Side-chain swaps in an antibody Fv designed against a Cactin C-terminal domain-containing protein

The target was a eukaryotic splicing factor Cactin C-terminal domain-containing protein.

Target sequence: MGELEKEEEMIKGESKKGMGENEEKFNEEVNLDKKYAWNNKYKPRKPKYFNRVHTGYEWNKYNQTHYDHDNPPPKTVQGYKFNIFYPDLIDKSKAPGFKIQKTDNPDVCILRFVAGPPYEDIAFKIVNREWEHSHKKGFKCTFERGIFHLWVNFKRMRYRR

Starting Fv, numbered sequentially along each chain: VH: QVQLVQSGAEVKKPGSSVKVSCKASGGDFDDYDESWVRQAPGQGLEYLGYISPLISLKRYNQKFKGRVTITADKSTSTAYMELSSLRSEDTAVYYCARIDEVIGAGEEEDYWGQGTMVTVSS VL: DVVMTQSPLSLPVTLGQPASISCRSSQSMNESLPSNSPYWFQQRPGQSPRRLIYKISNRDSGVPDRFSGSGSGTDFTLKISRVEAEDVGVYYCMQSNHRSDTFGQGTKLEIK

Backbone model:
């Protein structure tokens, strides 16, 4: 009752912020085969989330030569905004964290969020590019009012100057 | 608290195989990738490979070119490293380790087994 | 494979004085990748290794603040601001950015 209403309100609040021109919902979730040591005390459940992916065109020298605005190059992923909802986290003294796991494809990694009971880990397949860590360039890693924010923009590609 | 306990020392002849076990306790087996590292007497550390049970992924150091096999048994919380076609230069202490990190808030630490001496001699 | 080259390989230090260990990689670490490195490990005599630093500059839990890591590109440094007797051992850098993890040769720290 309170659980579902809180999470639904968090989703609604986040969705009301709208979408940028080149933003979409991001739901590329990875299945995890994990059992939780605390399942005898708390029923494990996945957190809800409202994530965004930002895409755009790379107008480097090569693409300016081979494409134009009527026939643009393929879009590339420019960043993500992860918003993971943990309103009922048992140990509120510990903020959630995340873990990066390599895959067989060097261009892709697994981003796994870890918070603790009653929440299961939740993981996403993301592009493996360099992160911009400056908050002035959009980086955010905070835990506020039960929402864990991880907002990342990728560093500009070298050829784009 | 996480503990990694490895199988005991082994003496092997060249051309044979060795299989070292690493039993985990005190934590969730699936939380961690299990890395394998060796150290020849008086020498530095050398990476062998790892297994990620959570996403069913394995990676091996190409130097060993198919001589190393890493497996895991979730039901016993035990990882295994098998090295085949043993040579005298494979004489080393073999370690299992959990060196993953969680980024954000929280404490970070690694866990290592006690090491397993494998001696390859004729 | 990426080669990690440590300098010096032997480092005698007077108690209470600073120590600095260099690690140079044969390829750029791209230090802003989400699964970035290098890591720094300490191996005390007769013991298993222990991680001190992850992702260039982050100290593990329980690691004294006299240890610090820094660097970018191909050049990385572990510093100990005031060496204590318990710091005796061999120190290794490790890269994990490329397919096969690789360690430096090790730097043996000794008290003069």
């Amino acid at each position: 009752m309170g659980e579902l209403e809180k999470e639904e309100e968090m989703i609604k609040g986040e969705s009301k912020k709208g979408m940028g021109e080149n933003e979409e919902k991001f739901n590329e979730e990875v299945n995890l085969d994990k059992k939780y040591a605390w399942n005898n005390k708390y029923k494990p459940r996945k957190p809800k989330y409202f994530n965004r992916v930002h895409t755009g065109y790379e107008w480097n020298k090569y693409n300016q030569t081979h494409y134009d605005h009527d026939n643009p190059p393929p879009k590339t992923v420019q960043g993500y905004k992860f918003n993971i909802f943990y309103p009922d986290l048992i140990d509120k003294s510990k903020a959630p964290g995340f873990k990066i796991q390599k895959t067989d494809n060097p261009d892709v990694c697994i981003l796994r969020f870890v918070a603790g009971p009653p929440y299961e880990d939740i993981a996403f397949k993301i592009v493996n590019r360099e992160w911009e860590h400056s908050h002035k360039k959009g980086f955010k890693c905070t835990f506020e009012r039960g929402i864990f924010h991880l907002w990342v923009n990728f560093k500009r590609m070298r050829y784009r100057r | 608290q996480v503990q990694l306990v490895q199988s005991g020392a082994e003496v092997k002849k060249p051309g044979s195989s060795v299989k070292v076990s690493c039993k985990a306790s005190g934590g969730d087996f699936d939380d961690y990738d299990e890395s394998w590292v060796r150290q020849a007497p008086g020498q530095g550390l050398e990476y062998l490979g790892y297994i990620s049970p959570l996403i069913s992924l394995k990676r091996y150091n190409q130097k060993f070119k198919g001589r190393v096999t890493i497996t895991a048994d979730k039901s016993t919380s035990t990882a295994y490293m098998e090295l085949s076609s043993l040579r005298s230069e494979d004489t080393a202490v073999y370690y299992c380790a959990r060196i993953d990190e969680v980024i954000g808030a929280g404490e970070e630490e690694d866990y290592w087994g006690q090491g397993t001496m494998v001696t390859v001699s004729s | 494979d990426v080669v990690m080259t440590q300098s010096p390989l032997s480092l005698p230090v007077t108690l209470g004085q600073p120590a600095s260990i260099s690690c140079r990689s044969s390829q750029s670490m791209n230090e802003s990748l989400p699964s970035n490195s290098p890591y720094w490990f300490q191996q005390r005599p007769g013991q298993s290794p222990r991680r001190l630093i992850y992702k260039i500059s982050n100290r593990d839990s329980g690691v004294p603040d006299r240890f610090s890591g820094s660097g970018s590109g191909t050049d990385f440094t572990l510093k100990i601001s005031r060496v204590e007797a318990e710091d005796v051992g061999v120190y290794y850098c490790m890269q994990s950015n490329h397919r096969s993890d690789t360690f430096g040769q090790g730097t043996k720290l000794e008290i003069k």

All structures and binding effects below were predicted by a model, and experiments might give different results.

The first mutant combined heavy-chain L57R with light-chain R99W. L57, in CDR-H2, had rested against target T103 and D104, while R99, in CDR-L3, had grazed target P106. The pair was predicted to be strongly deleterious, and the starting Fv remained the current lead. The mutant could not be placed reliably on the target, so the loss could not be traced to either swap.

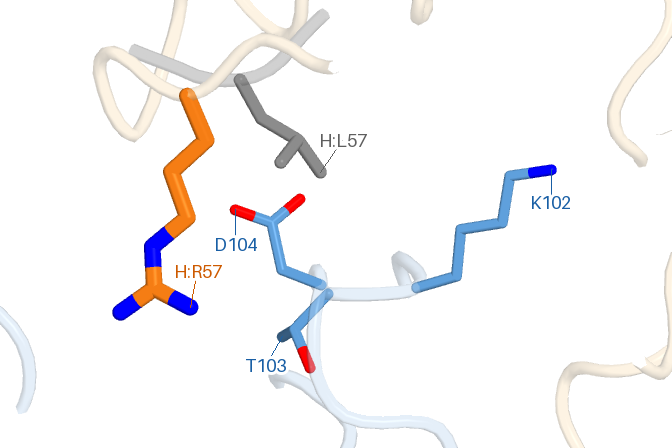
Heavy-chain L57R near target K102, T103 and D104, with the old side chain gray, the new one orange and target residues blue. The close-ups each come from a single predicted structure, whose polar contacts are dashed; the description keeps to bonds found in a majority of the models.

Heavy-chain A105R lengthened a CDR-H3 residue that had only brushed target A95, P96 and G97. Predicted to be strongly beneficial, this mutant became the current lead. The arginine lay against P96 and G97 and hydrogen-bonded to the backbone of target A95 and A115. Its reach probably let it engage surface that alanine could not, outweighing losses that included the salt bridge from heavy-chain K74 to target D33.

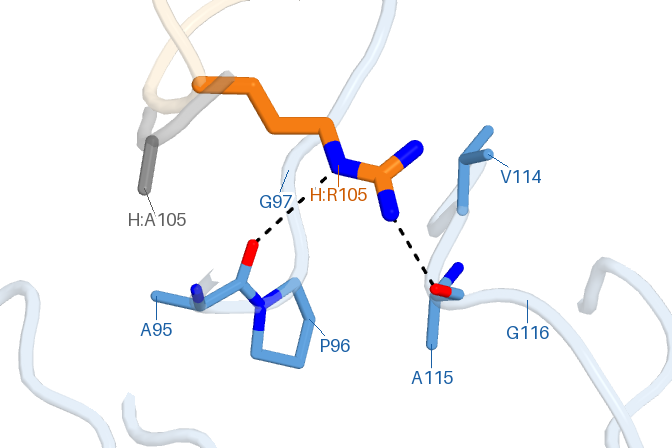
Heavy-chain A105R with target A95 to G97 and V114 to G116.

Heavy-chain R105V then replaced that arginine, with its packing and hydrogen bonds to the target backbone, by a short branched residue. The swap was predicted to be deleterious and was dropped. Valine settled against target F98, the Fv shifted, and heavy-chain D28 and D31 lost hydrogen bonds to target A37 and K99, respectively. A small hydrophobic side chain apparently could not substitute for arginine's length and polar tip.

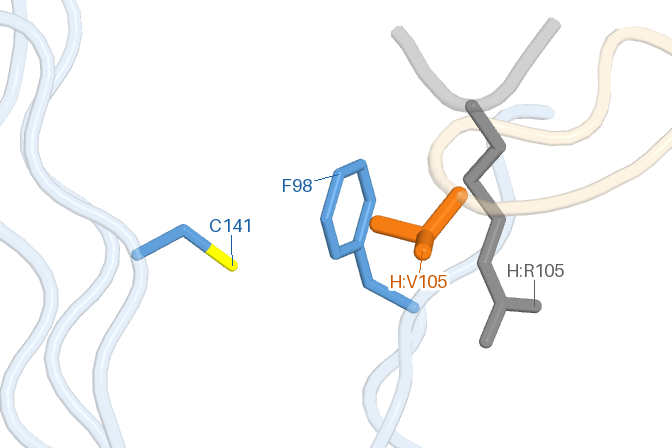
Heavy-chain R105V near target F98 and C141, with the old binder laid onto the new pose.

Heavy-chain K58N and E107D altered residues in marginal contact with target D104 and K94, respectively. Together they were predicted to be neutral, and neither was kept. N58 stayed peripheral, whereas D107 formed a salt bridge with K94. Heavy-chain K74 regained its bridge to target D33, but light-chain S96 lost its hydrogen bond to target K102, so gains and losses may have cancelled.

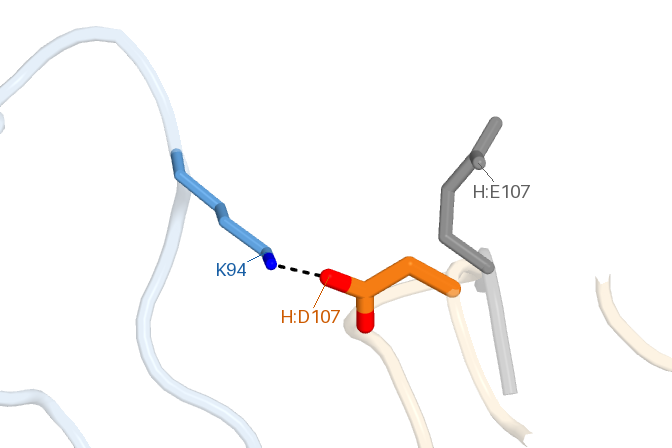
Heavy-chain E107D beside target K94.

Another mutant paired heavy-chain I103Q with light-chain S96F. I103 had packed against target F98 and shared a backbone hydrogen bond with it, and S96 had hydrogen-bonded to target K102. The predicted effect was neutral, leaving the current lead in place. Glutamine preserved both kinds of contact with F98, plausibly because backbone pairing depends little on the side chain. Phenylalanine, lacking a hydroxyl, merely skimmed K102, a loss that new hydrogen bonds to target R112 and V114 may have offset.

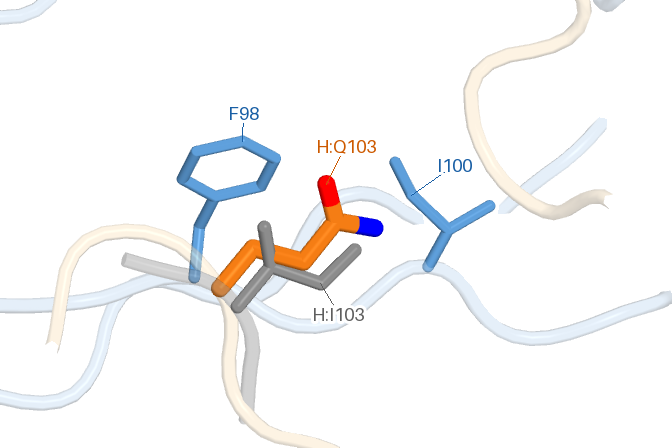
Heavy-chain I103Q with target F98 and I100.

Heavy-chain L57I was tested with light-chain R99N. The leucine had lain against target T103 and D104, and the arginine had no lasting target contact in the current lead. This mutant was predicted to be beneficial, and both swaps were carried forward. I57 touched only T103, N99 stayed clear of the target, and light-chain H98 gained a hydrogen bond to the T103 backbone. A small adjustment of CDR-L3 may have helped, although neither swap was tested alone.

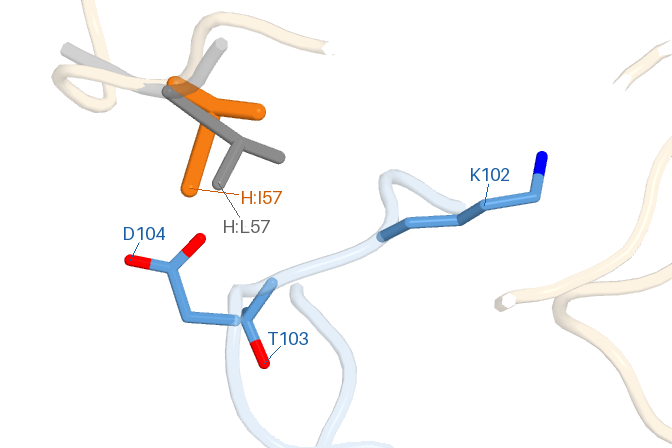
Heavy-chain L57I near target K102, T103 and D104.

Heavy-chain I103N, at the contact with target F98, was combined with light-chain S32Y. S32, in CDR-L1, had nestled against target E130 and K155, hydrogen-bonding to K155 and pairing backbones with target W131. The prediction was strongly deleterious, and the mutant was discarded. N103 still held F98, but Y32 lost the serine's hydrogen bonds and only grazed target N128 to E130. An aromatic ring too large for this site seemed the likelier cause, though the swaps were not separated.

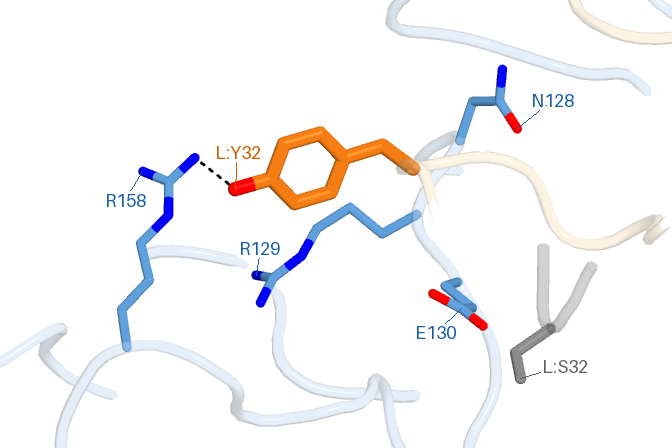
Light-chain S32Y near target N128 to E130 and R158, with the old binder laid onto the new pose.

Heavy-chain I57M and light-chain N30R changed residues resting on target T103 and E130, respectively. The combination was predicted to be neutral and was not retained. Methionine maintained the T103 contact, while arginine stretched along target N128 to E130 and hydrogen-bonded to N128. The added contacts brought no evident advantage, perhaps because ordering long, flexible side chains carries a cost.

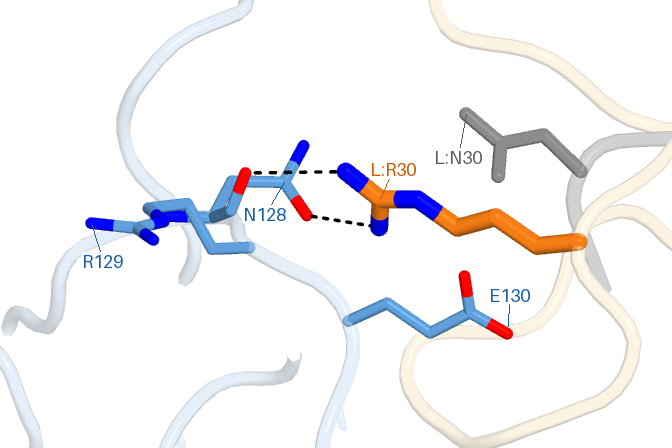
Light-chain N30R with target N128, R129 and E130.

Heavy-chain E107A removed a carboxylate at the fringe of target K94. The swap was predicted to be deleterious, so the glutamate stayed. Alanine made no persistent contact, and light-chain S32 lost its packing against target E130 and its hydrogen bond to K155. Since aspartate had been tolerated here in a double mutant, a negative charge near K94 may have mattered even without close contact.

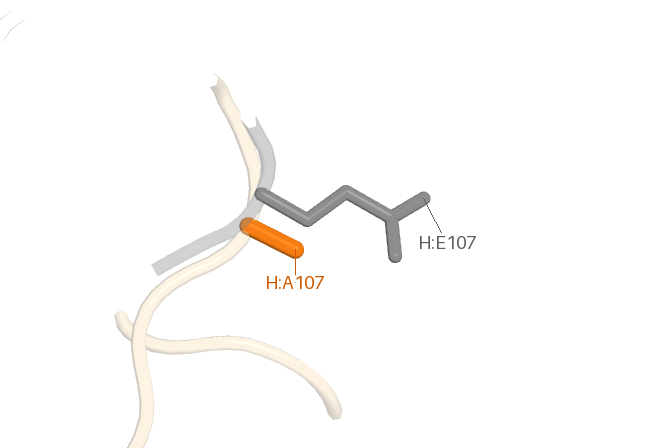
Heavy-chain E107A, with no target residue near enough to draw.

Light-chain H98A truncated a CDR-L3 residue that had leaned on target P106 and hydrogen-bonded to the backbone of target T103. A deleterious effect was predicted, and the current lead stood. Alanine lost these interactions and made only glancing contact with target K102, suggesting that the position needed a side chain long enough to reach the loop around P106.

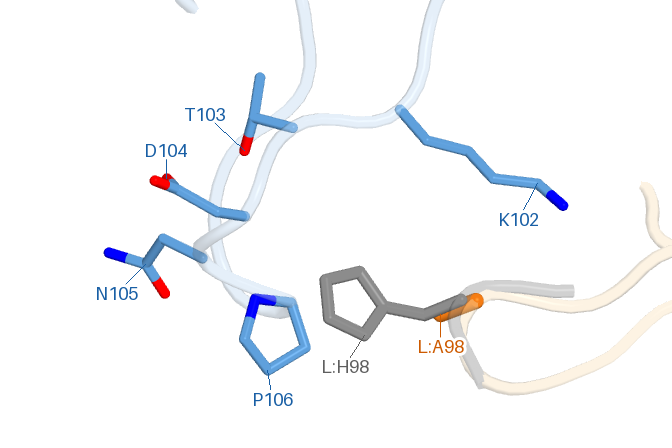
Light-chain H98A beside target K102 to P106.

Heavy-chain S52D and E101D were made together. S52 had hydrogen-bonded to target Q101, and E101 had lightly touched target F98 and K99. The mutant was predicted to be strongly deleterious and was set aside. D52 kept the hydrogen bond and added a salt bridge to target R112, while D101 bridged to K99 and heavy-chain D100 lost its own bridge there. Light-chain contacts with target E130 and K102 also lapsed. The K99 bridge had thus only changed hands, and partly burying a charge at position 52 may have cost more than it returned.

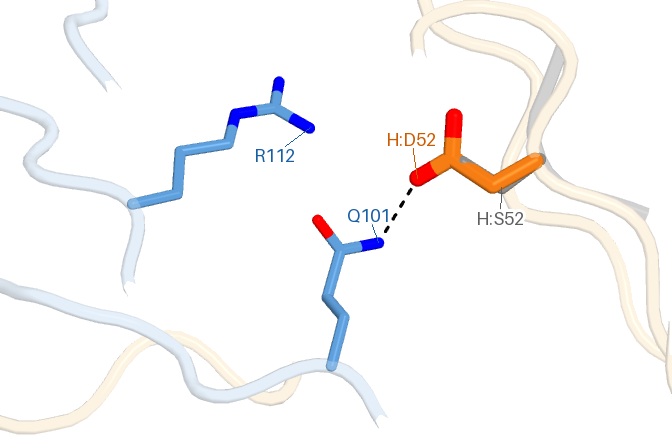
Heavy-chain S52D with target Q101 and R112.

Heavy-chain G106R added a side chain at a CDR-H3 position with no stable target contact. It was predicted to be deleterious, and glycine was retained. The arginine found no partner, and light-chain S32 loosened its hold on target E130 and K155. Local contacts did not explain the result, although the loop may have needed glycine's flexibility.

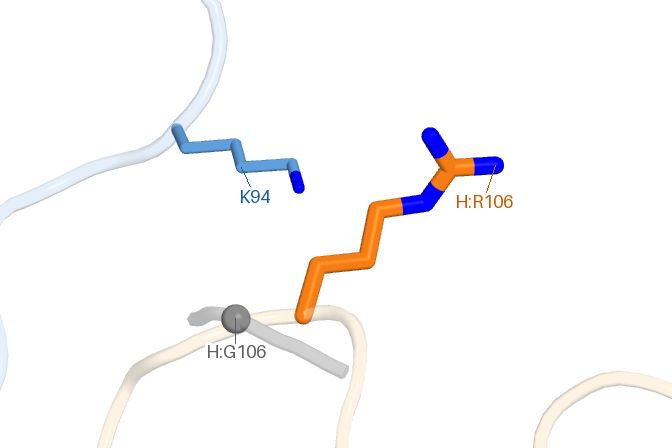
Heavy-chain G106R near target K94.

Light-chain L33I moved the branch point of a side chain that had lain along target N128, R129 and E130. The prediction was deleterious, and the swap was not adopted. Isoleucine packed instead against target I100 and W131, while light-chain P34 lost W131 and light-chain S32 lost interactions with E130 and K155. The altered shape appeared to reseat CDR-L1 at the expense of neighboring residues.

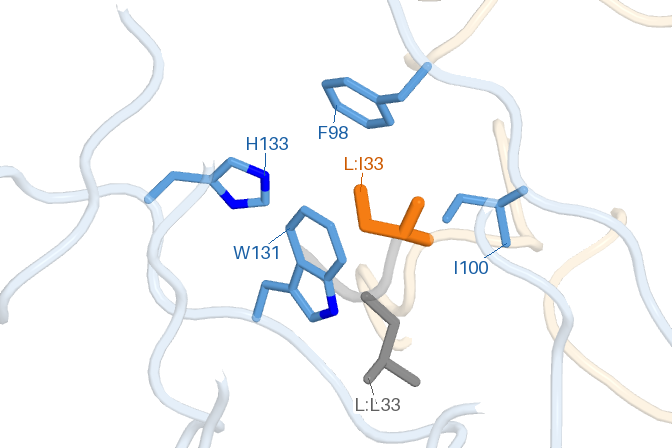
Light-chain L33I near target F98, I100, W131 and H133, with the old binder laid onto the new pose.

Heavy-chain D31W replaced a CDR-H1 aspartate that had formed a salt bridge with target R112. This swap was predicted to be strongly deleterious and was rejected. Tryptophan held R112 only through a backbone hydrogen bond, and heavy-chain L54 came away from target D33 and K34. Lost charge pairing and added bulk probably both contributed.

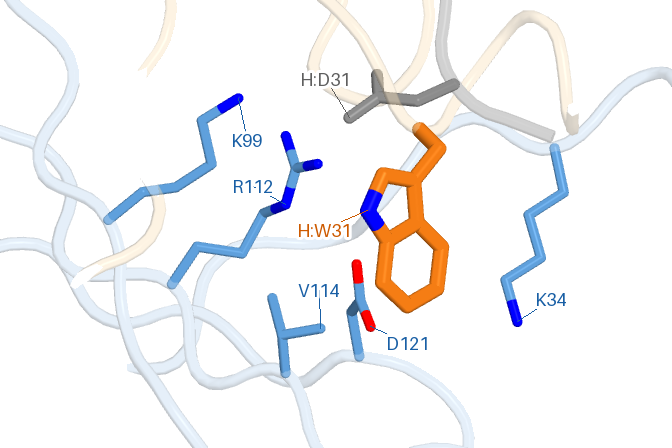
Heavy-chain D31W among target K34, K99, R112, V114 and D121.

Light-chain S35T and H98M were introduced together. S35 had hydrogen-bonded to target N128, and H98 had contacted target P106 and the T103 backbone. The pair was predicted to be beneficial and became the current lead. Threonine kept the hydrogen bond and added packing against target K102, C109 and N128. Methionine gave up the bond to T103 but lay against K102 and P106. Closer packing around K102 was the likely gain, though it could not be assigned to either swap.

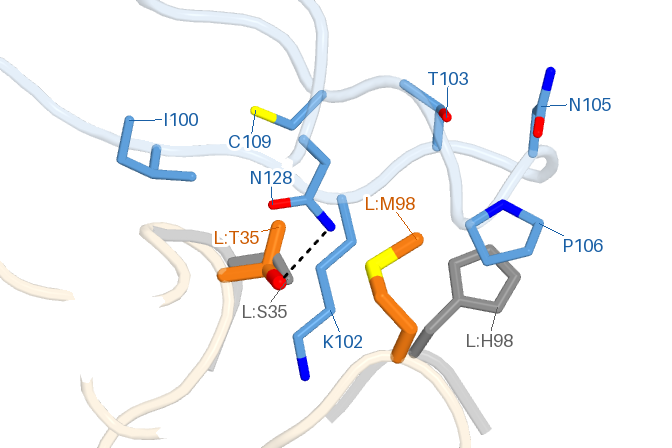
Light-chain S35T and H98M with target residues including K102, T103, P106, C109 and N128.

The best design overall carried heavy-chain L57I and A105R with light-chain S35T, H98M and R99N. Relative to the start, this set was predicted to be strongly beneficial, and its interface was modelled with confidence.

Final Fv: VH: QVQLVQSGAEVKKPGSSVKVSCKASGGDFDDYDESWVRQAPGQGLEYLGYISPLISIKRYNQKFKGRVTITADKSTSTAYMELSSLRSEDTAVYYCARIDEVIGRGEEEDYWGQGTMVTVSS VL: DVVMTQSPLSLPVTLGQPASISCRSSQSMNESLPTNSPYWFQQRPGQSPRRLIYKISNRDSGVPDRFSGSGSGTDFTLKISRVEAEDVGVYYCMQSNMNSDTFGQGTKLEIK

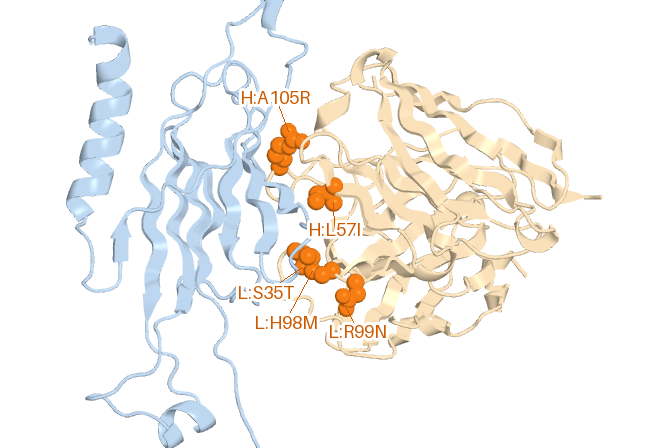
The final complex, with the target pale blue, the binder pale orange and side chains differing from the start as orange spheres.

In the heavy chain, the predictions favored acidic D31 and D100 facing target K34, R112 and K99, with another acid at position 107. They also favored backbone pairing between position 103 and target F98, a long arginine at 105 reaching target A95 and P96, and aliphatic residues at 54 and 57. In the light chain, they favored a small serine at 32, leucine at 33 and proline at 34 along target N128 to W131. Threonine at 35 combined with methionine at 98 suited the surface around target K102 and P106.

The predictions argued against tryptophan at heavy-chain 31, arginine at heavy-chain 106, isoleucine at light-chain 33, and short side chains at heavy-chain 105 or light-chain 98. New charges at heavy-chain 52 or 57 and large aromatics at light-chain 32 or 99 were also disfavored, though only as parts of double mutants. Extra salt bridges or hydrogen bonds did not by themselves ensure better predicted binding, particularly when established contacts were lost in exchange.